# Sequence variants of a nanobody against an HTH LytTR-type domain-containing protein

The target was an HTH LytTR-type domain-containing protein from a bioreactor metagenome, and the binder was a nanobody numbered sequentially along its chain. Structures and outcomes alike were computed: the effect of each sequence change was inferred from how a structure prediction model rated the interface, not from measurement.

Target: MAKIITTDNENFFMDSSLEDLYLQLEPTEFFRANRQYIVAHKAIKDISIWFGSKLSINLLVPVPEKMIVSKARVAEFKTWYMKM

Starting binder: EVQLLESGGGLVQAGDSLRLSCAASGRTSSLLLTGWFRQAPGKEREFVAAIESLKGRPYYADSVKGRFTISRDNAKNTVYLQMNSLKPEDTAIYYCAAAESFNPRLYDREEYYDYWGQGTQVTVSS

Co-folded model of the target and the binder:
């Protein structure tokens, strides 16, 4: 089961895995940040440096956990984020 | 914290070139964006150019595109603004600014910059 948090800070639930959801989403608009999160480009406020050659994604809505792009995914994320 | 020190300003003739430098010191490894703004007398401060640290992409205001070039020397923690074909309209105080965050759609907004230099005067006479 997946939870969707909108830019209006509303919650919706879907009976789908993140893997299945990601296959249906537009790749220019969405990025699988890690096993737990898919992030929309428009939901990103900005990014910052995180230790260990990682990046943190700062969101327009409050979230309880830091959203971190792992070292292995940083190059892919940069290409995706800066394409727009 | 981060401190920014501008240099290279001065008085030149129209058509001349100048190179401004912005040396950063302190916790510089956290910076993702460094840029230049300028303010002419009686006018609002405006964006000139910026360079981001993720892929090294430069950004320019339309008014300087083709004449100014921004670059970064990571070894010296210094960002340069090469200003060619200067015009009297380029007369302003030039401010270096830097940010620890980055959004490719918001690089020209001064409120997203965390650190500011004192400014260096550039005067272009006709």
């Amino acid at each position: 089961m997946a939870k969707i948090i909108t830019t209006d800070n509303e919650n919706f639930f879907m009976d789908s895995s993140l893997e299945d959801l990601y296959l249906q989403l537009e790749p220019t608009e969405f990025f699988r940040a890690n096993r737990q999160y898919i992030v929309a480009h428009k939901a990103i406020k900005d990014i910052s440096i995180w230790f260990g050659s990682k990046l943190s994604i700062n969101l327009l809505v409050p979230v309880p956990e830091k959203m971190i792009v792992s070292k292995a995914r940083v190059a892919e994320f940069k290409t995706w984020y800066m394409k727009m | 914290e981060v401190q920014l020190l501008e240099s290279g300003g001065g008085l030149v003739q129209a058509g001349d070139s100048l190179r401004l430098s912005c040396a950063a010191s302190g916790r510089t490894s956290s910076l993702l964006l460094t840029g230049w703004f300028r303010q002419a007398p009686g006018k609002e401060r405006e964006f000139v150019a910026a360079i981001e640290s993720l892929k090294g992409r430069p950004y320019y205001a339309d008014s300087v595109k083709g004449r100014f070039t921004i670059s970064r020397d990571n070894a010296k923690n210094t960002v340069y603004l090469q200003m060619n074909s200067l015009k009297p309209e380029d007369t302003a105080i030039y401010y270096c600014a830097a940010a620890e965050s980055f959004n490719p759609r918001l690089y020209d907004r001064e409120e997203y910059y965390d650190y500011w230099g004192q400014g260096t005067q550039v005067t272009v006479s006709s």

The starting design was modelled against target strand residues Lys45 to Ile49 and the C-terminal helix containing Lys78, Tyr81 and Met82. CDR2 and CDR3 supplied most of its contacts, with Leu32 contributing from CDR1. Each variant below was compared with the template, meaning the best design up to that point.

## 1. Leu32Ala/Lys55Glu

In the starting design, binder Leu32 (CDR1) lay against target Ile47, Ser48 and Ile49, while Lys55 (CDR2) hydrogen-bonded to Thr79 and touched Met82. With Leu32Ala/Lys55Glu in place, the binder was predicted to match the template, which was retained. Ala32 kept only slight contact with Ile47 and Ile49, and Glu55 kept Met82 but not the Thr79 bond. A new hydrogen bond from binder Ser101 to Asp46 may have offset these losses.

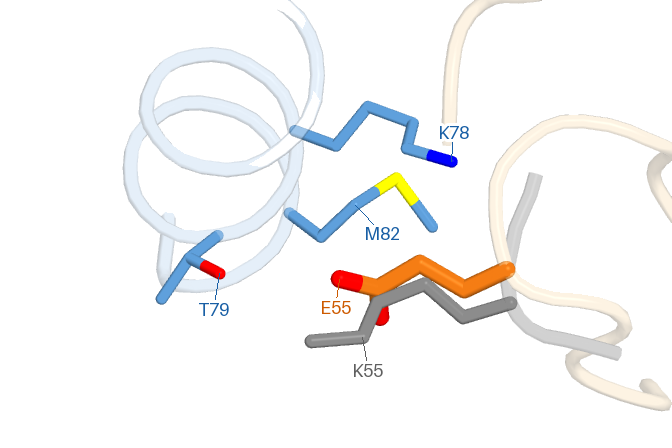
Close-up of Lys55Glu, with the old side chain in gray, the new one in orange and target residues Lys78, Thr79 and Met82 in blue. These views use one predicted model apiece and draw its polar contacts as dashes; the text goes by what most predictions agree on, which may be fewer bonds.

## 2. Leu54Thr/Arg57Tyr

Both substitutions fell in CDR2. Leu54 rested on target Ile47, Leu55 and Lys78, with a backbone hydrogen bond to Lys78; the Arg57 side chain bonded to the backbone of Met82 and lay along that residue. Scoring Leu54Thr/Arg57Tyr suggested poorer predicted binding to the target, and the template stayed unchanged. Neither new side chain could be placed reliably. Threonine is smaller and more polar than leucine, which probably suited the greasy contacts less well.

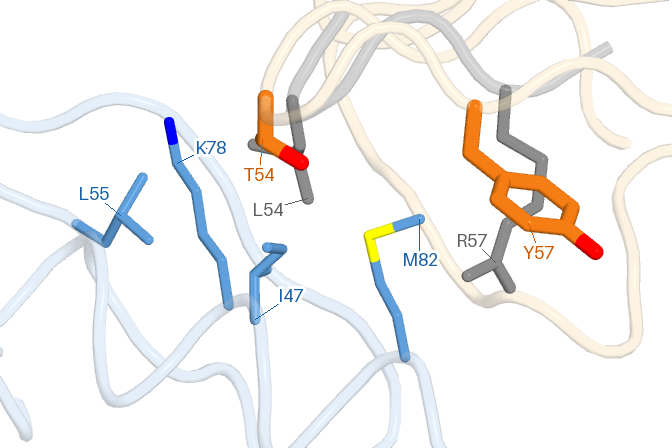
Close-up of Leu54Thr and Arg57Tyr beside target Ile47, Leu55, Lys78 and Met82.

## 3. Ser101Thr/Phe102Tyr

These neighbours sat in CDR3. Ser101 touched target Asp46; Phe102 paired with Ile47 backbone to backbone, made a backbone hydrogen bond to Tyr81 and covered Met82. For the binder in complex with the target, the Ser101Thr/Phe102Tyr variant was predicted to be affinity-enhancing, and it became the template. Thr101 stayed on Asp46. Tyr102 kept both backbone bonds and now also lay against Ile47 and Tyr81. Tyrosine's larger, still aromatic side chain may have helped, though the two changes were not separated.

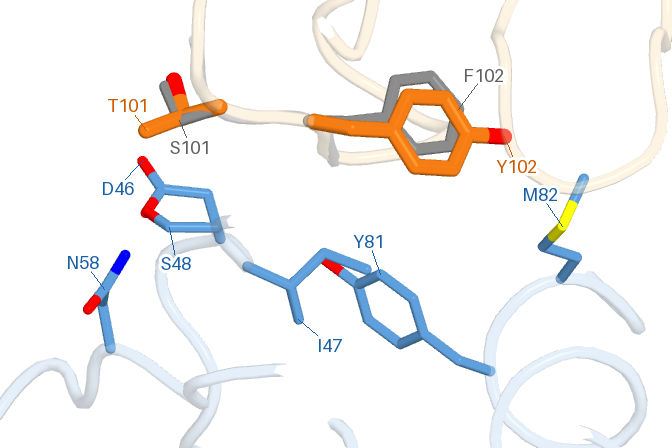
Close-up of Ser101Thr and Phe102Tyr beside target Asp46, Ile47, Ser48, Asn58, Tyr81 and Met82.

## 4. Asn103Ser/Pro104Val

Further along CDR3, the Asn103 side chain bonded to the backbone of target Lys45 and touched Asp46, while Pro104 rested on Tyr81 and Met84. Carrying Asn103Ser/Pro104Val, the binder was probably stronger than the template by this prediction, and it replaced it. Ser103 preserved its predecessor's contacts. Val104 kept Tyr81 and added a backbone hydrogen bond to it, and binder Arg105 gained bonds to His41 and to the backbone of His41 and Ile44. Valine's backbone is less constrained than proline's, which may have eased this rearrangement.

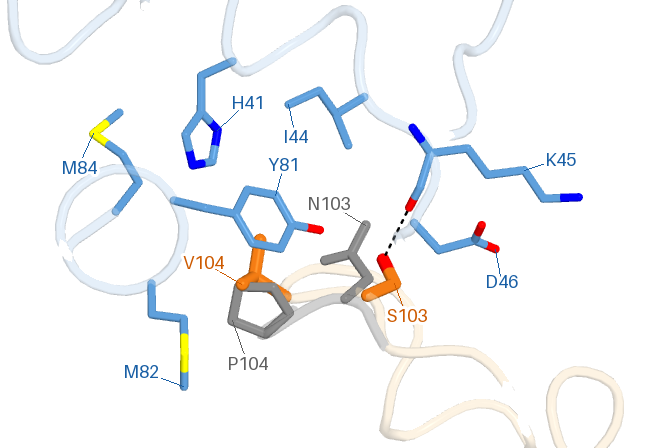
Close-up of Asn103Ser and Pro104Val beside target His41, Ile44, Lys45, Asp46, Tyr81, Met82 and Met84.

## 5. Arg57Ile/Val104Ile

Arg57 still bonded to the backbone of target Met82 and covered its side chain; Val104 held Tyr81 through both its backbone and its side chain. With Arg57Ile/Val104Ile in place, the binder was predicted to underperform the template by a wide margin and was set aside. Ile57 touched Met82 and Met84, and Ile104 kept its predecessor's contacts, but Arg105 lost its bonds to His41. Isoleucine's side chain cannot hydrogen-bond as arginine's does, a likely part of the cost.

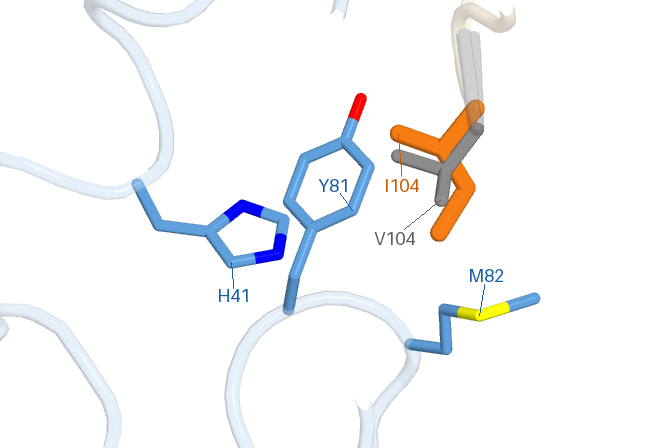
Close-up of Val104Ile beside target His41, Tyr81 and Met82.

## 6. Thr101Asn/Leu106Pro

In the template, Thr101 lay against target Asp46 and Leu106 against Lys45, both from CDR3. Scoring Thr101Asn/Leu106Pro suggested far poorer predicted binding to the target, so the template stood. The model gave no dependable position for either replacement. Proline's rigidity may have disturbed the loop, but the pair cannot be untangled.

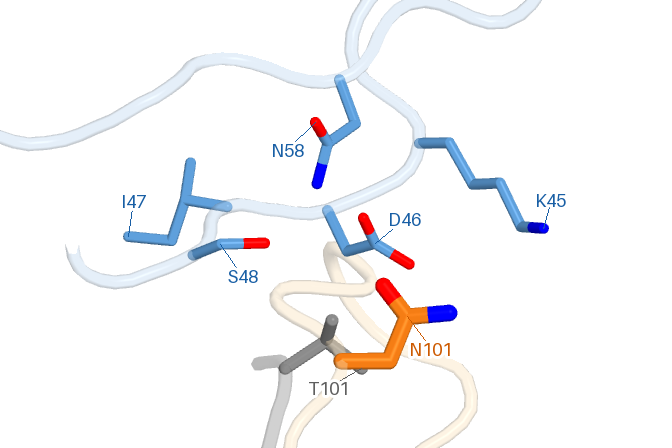
Close-up of Thr101Asn, laid onto the earlier design's pose, beside target Lys45, Asp46, Ile47, Ser48 and Asn58.

## 7. Val104Lys/Leu106Gln

The same valine, holding target Tyr81, was exchanged together with Leu106, which rested on Lys45. For the binder in complex with the target, the Val104Lys/Leu106Gln variant was predicted to be affinity-neutral, and the template was kept. Lys104 touched His41 and Tyr81, and its side chain bonded to His41 and to the backbone of Tyr81. Gln106 made no lasting contact, and Arg105 lost its bonds to His41. The long, polar lysine may have compensated for those losses.

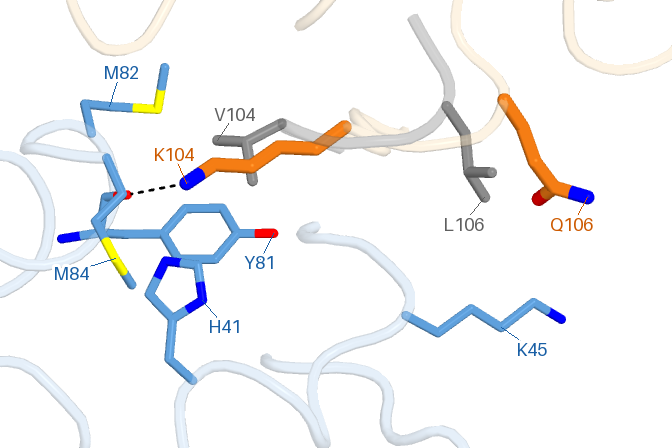
Close-up of Val104Lys and Leu106Gln beside target His41, Lys45, Tyr81, Met82 and Met84.

## 8. Leu54Ala/Val104Ile

Leu54 now lay against target Lys78 and Met82, and Val104 against Tyr81, with its backbone bond. Carrying Leu54Ala/Val104Ile, the binder was probably much weaker than the template by this prediction, and it was not carried forward. Ala54 made only marginal contact with Lys78, and binder Arg57 came away from Met82. Ile104 kept its hold on Tyr81 and reached His41. Alanine's small side chain probably left the CDR2 contact underfilled.

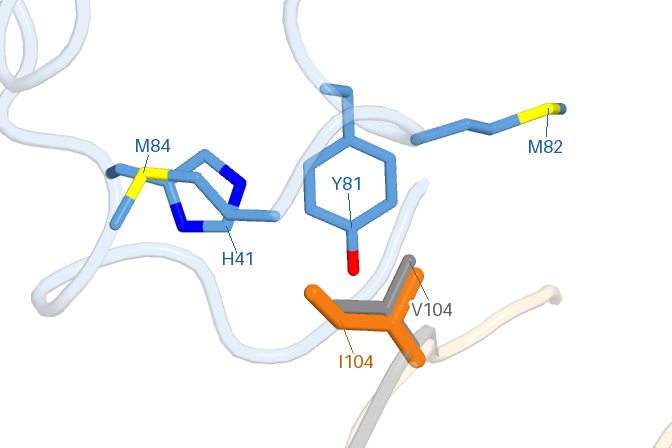
Close-up of Val104Ile beside target His41, Tyr81, Met82 and Met84.

## 9. Leu54Val/Tyr102Glu

Leu54 had the same contacts as before; Tyr102 paired with the backbone of target Ile47 and covered Ile47, Tyr81 and Met82. With Leu54Val/Tyr102Glu in place, the binder was predicted to fall far short of the template, which remained. Neither new residue settled into a trustworthy pose. Glutamate is charged and has no aromatic ring, so it was probably ill suited to these largely hydrophobic neighbours.

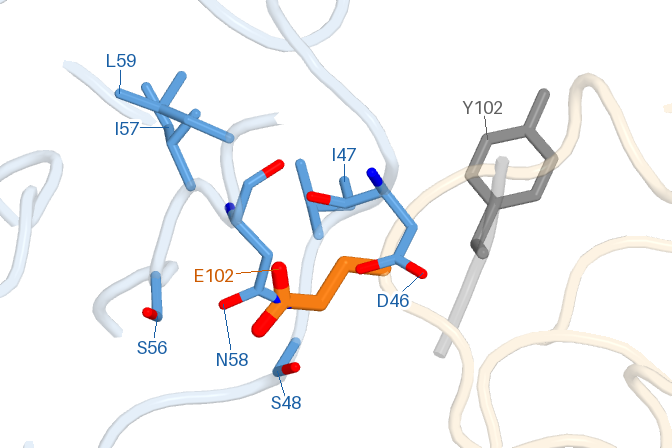
Close-up of Tyr102Glu, laid onto the earlier design's pose, beside target Asp46, Ile47, Ser48, Ser56, Ile57, Asn58 and Leu59.

## 10. Ser29Phe/Ser30Pro

These CDR1 serines each made only fringe contact with target Ile49. Scoring Ser29Phe/Ser30Pro suggested far poorer predicted binding to the target, and the template was unchanged. The model was unsure of both new side chains. Such slight original contacts do not explain so large a drop; bulky phenylalanine or rigid proline may have disturbed the loop.

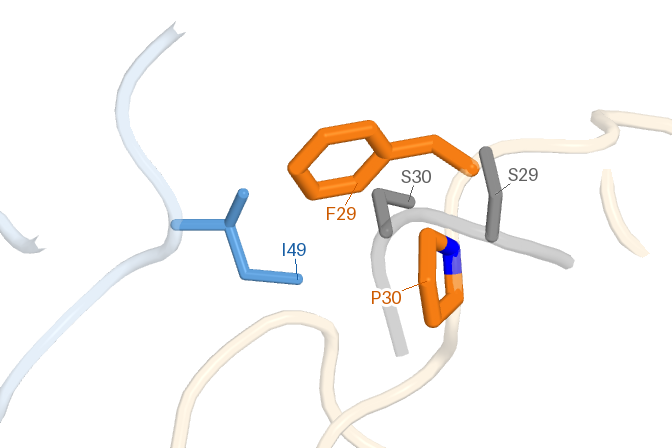
Close-up of Ser29Phe and Ser30Pro, laid onto the earlier design's pose, beside target Ile49.

## 11. Tyr102Trp/Ser103Asn

Tyr102 covered target Ile47, Tyr81 and Met82, while the Ser103 side chain bonded to the backbone of Lys45 and touched Asp46. For the binder in complex with the target, the Tyr102Trp/Ser103Asn variant was predicted to be strongly affinity-reducing, and it was dropped. Neither residue was placed with confidence. Asparagine had occupied position 103 in the starting design, so tryptophan's extra bulk is one plausible cause, though not an isolated one.

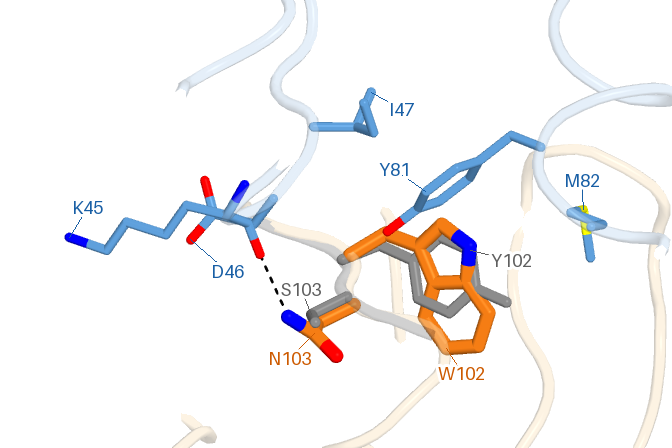
Close-up of Tyr102Trp and Ser103Asn beside target Lys45, Asp46, Ile47, Tyr81 and Met82.

## 12. Leu32Lys/Leu54Tyr

Leu32 lay against target Ser48 and Ile49, and Leu54 against Lys78 and Met82. Carrying Leu32Lys/Leu54Tyr, the binder was probably much weaker than the template by this prediction, so the template was retained. Both replacements lacked a credible modelled position. A charged lysine beside Ile49, and like-charged Lys78 nearby, may have been unfavourable.

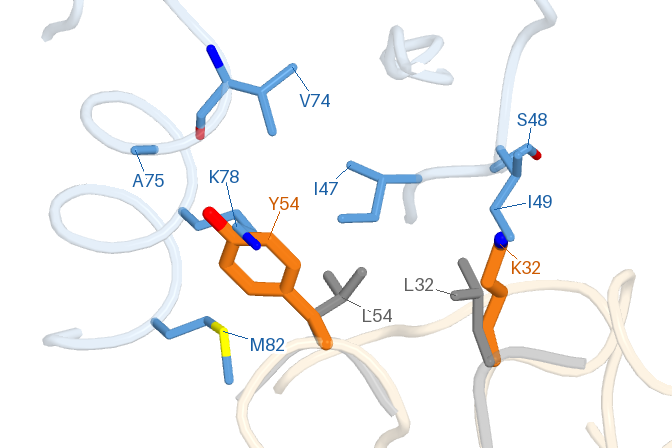
Close-up of Leu32Lys and Leu54Tyr, laid onto the earlier design's pose, beside target Ile47, Ser48, Ile49, Val74, Ala75, Lys78 and Met82.

## 13. Glu52Ser/Ser103Asp

Glu52 in CDR2 touched target Met82; Ser103 retained its Lys45 backbone bond and its contact with Asp46. With Glu52Ser/Ser103Asp in place, the binder was predicted to underperform the template severely, and it was rejected. The new contacts could not be resolved. Asp103 would have put a negative charge near that of Asp46, a probable source of repulsion.

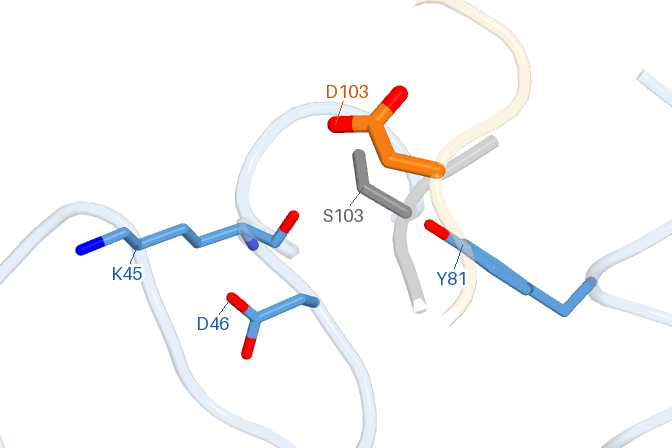
Close-up of Ser103Asp beside target Lys45, Asp46 and Tyr81.

## 14. Ser103Thr/Arg105Asn

Beside Ser103, binder Arg105 lay against target His41 and bonded to its side chain and to the backbone of His41 and Ile44. Scoring Ser103Thr/Arg105Asn suggested far poorer predicted binding to the target, leaving the template in place. Neither replacement had a convincing pose. Asparagine is shorter than arginine and uncharged, so it may not have spanned the same contacts.

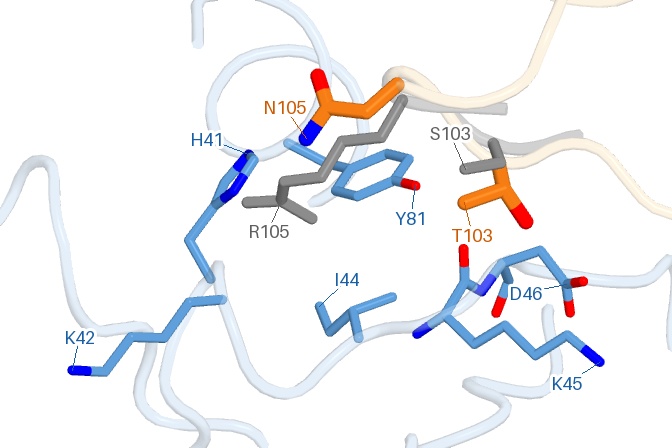
Close-up of Ser103Thr and Arg105Asn, laid onto the earlier design's pose, beside target His41, Lys42, Ile44, Lys45, Asp46 and Tyr81.

## 15. Ser30Gly/Lys55Met

Ser30 grazed target Ile49, and Lys55 hydrogen-bonded to Thr79 while lying against Met82. For the binder in complex with the target, the Ser30Gly/Lys55Met variant was predicted to be affinity-enhancing, and it became the template. Gly30 still grazed Ile49. Met55 gave up the Thr79 bond but lay against Lys78, Met82 and Met84. Its flexible, uncharged side chain probably suited the two target methionines, although the glycine's share is unknown.

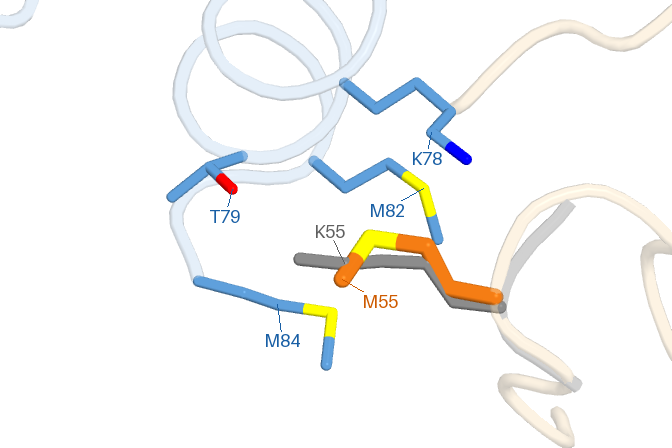
Close-up of Lys55Met beside target Lys78, Thr79, Met82 and Met84.

## 16. Ser103Asp/Arg105Lys

Ser103 kept its bond to the Lys45 backbone and its contact with Asp46, and the Arg105 side chain bonded to the backbone of target Ile44. Carrying Ser103Asp/Arg105Lys, the binder was probably far weaker than the template by this prediction, and it was not adopted. The model was unsure of both side chains. Repulsion between Asp103 and target Asp46 again offers a reasonable explanation, but lysine's contribution was not isolated.

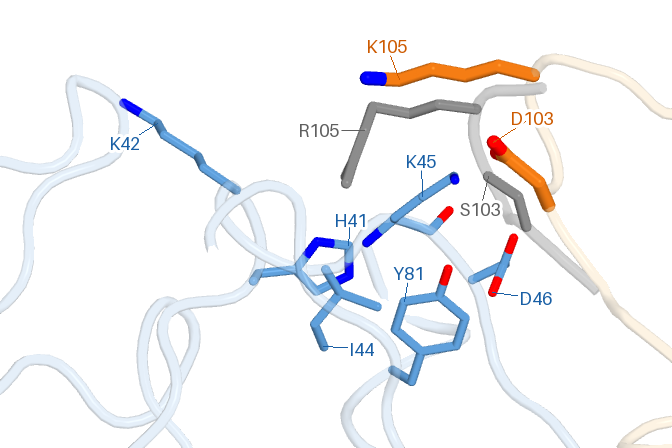
Close-up of Ser103Asp and Arg105Lys beside target His41, Lys42, Ile44, Lys45, Asp46 and Tyr81.

## 17. Gly30Val/Ser103Tyr

Gly30 grazed target Ile49, while Ser103 held the Lys45 backbone and Asp46. With Gly30Val/Ser103Tyr in place, the binder was predicted to lag far behind the template, which was kept. No reliable contacts emerged for either residue. Tyrosine is much larger than serine and may not have fitted in so close a contact.

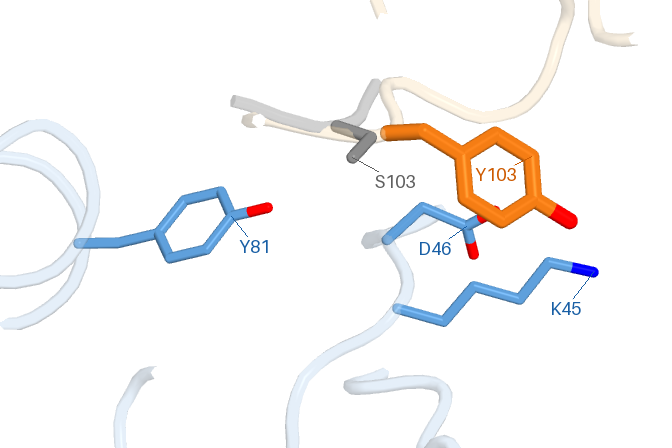
Close-up of Ser103Tyr, laid onto the earlier design's pose, beside target Lys45, Asp46 and Tyr81.

## 18. Tyr102Phe/Tyr112Arg

Tyr102 covered target Ile47, Tyr81 and Met82, and Tyr112, also in CDR3, hydrogen-bonded to Asp46. Scoring Tyr102Phe/Tyr112Arg suggested unchanged predicted binding to the target, and the template was retained. Phe102 kept the backbone pairing with Ile47 and its contacts with Tyr81 and Met82, while Arg112 formed a salt bridge with Asp46. That opposite-charge pairing may have offset the contacts lost elsewhere, including that of Leu106 with Lys45.

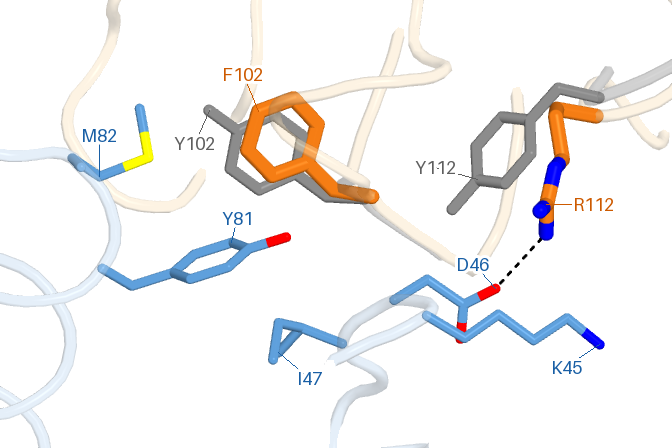
Close-up of Tyr102Phe and Tyr112Arg beside target Lys45, Asp46, Ile47, Tyr81 and Met82.

## The final design

The best design overall was the Ser30Gly/Lys55Met variant, which also carried Ser101Thr, Phe102Tyr, Asn103Ser and Pro104Val. It was predicted to bind far better than the starting design.

Final binder: EVQLLESGGGLVQAGDSLRLSCAASGRTSGLLLTGWFRQAPGKEREFVAAIESLMGRPYYADSVKGRFTISRDNAKNTVYLQMNSLKPEDTAIYYCAAAETYSVRLYDREEYYDYWGQGTQVTVSS

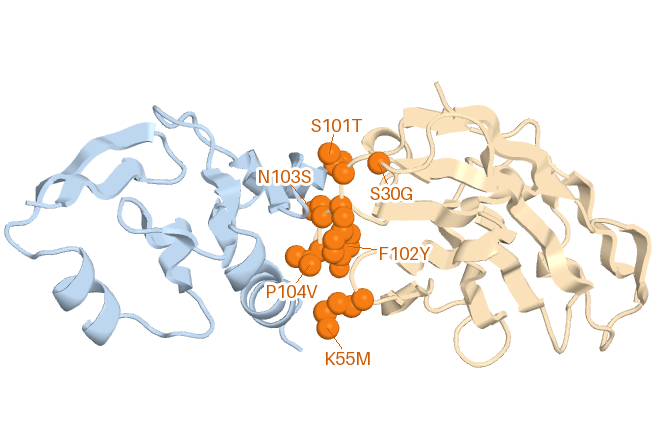
The whole final complex, with the target in pale blue, the binder in pale orange and the side chains that differ from the start as orange spheres.

## What this target wants from a binder

The predictions favoured a CDR3 that follows the target strand at Lys45 to Ile47 and a CDR2 that covers Lys78 and Met82. Position 102 called for an aromatic residue: tyrosine and phenylalanine both served, whereas variants with tryptophan or glutamate fell far behind. Position 103 favoured small, polar serine. Asparagine was workable in the starting design, but every later replacement there accompanied a large loss, and aspartate beside target Asp46 looks especially unwise.

In CDR2, leucine at 54 and arginine at 57 were best left alone, since every variant that changed them did worse, though always alongside another substitution. Position 55 was more forgiving: glutamate was tolerated, and methionine appeared in the best design. At 104, valine suited Tyr81 and lysine was an acceptable alternative, while both isoleucine variants did much worse for reasons the contacts do not show. Position 112 accepted tyrosine or arginine, both able to engage Asp46. Arginine at 105 is the cautious choice, because its replacements were tested only alongside changes at 103. In CDR1, alanine was tolerated at 32, whereas bulky or rigid residues at 29 and 30 are best avoided, again with the doubt that paired changes leave.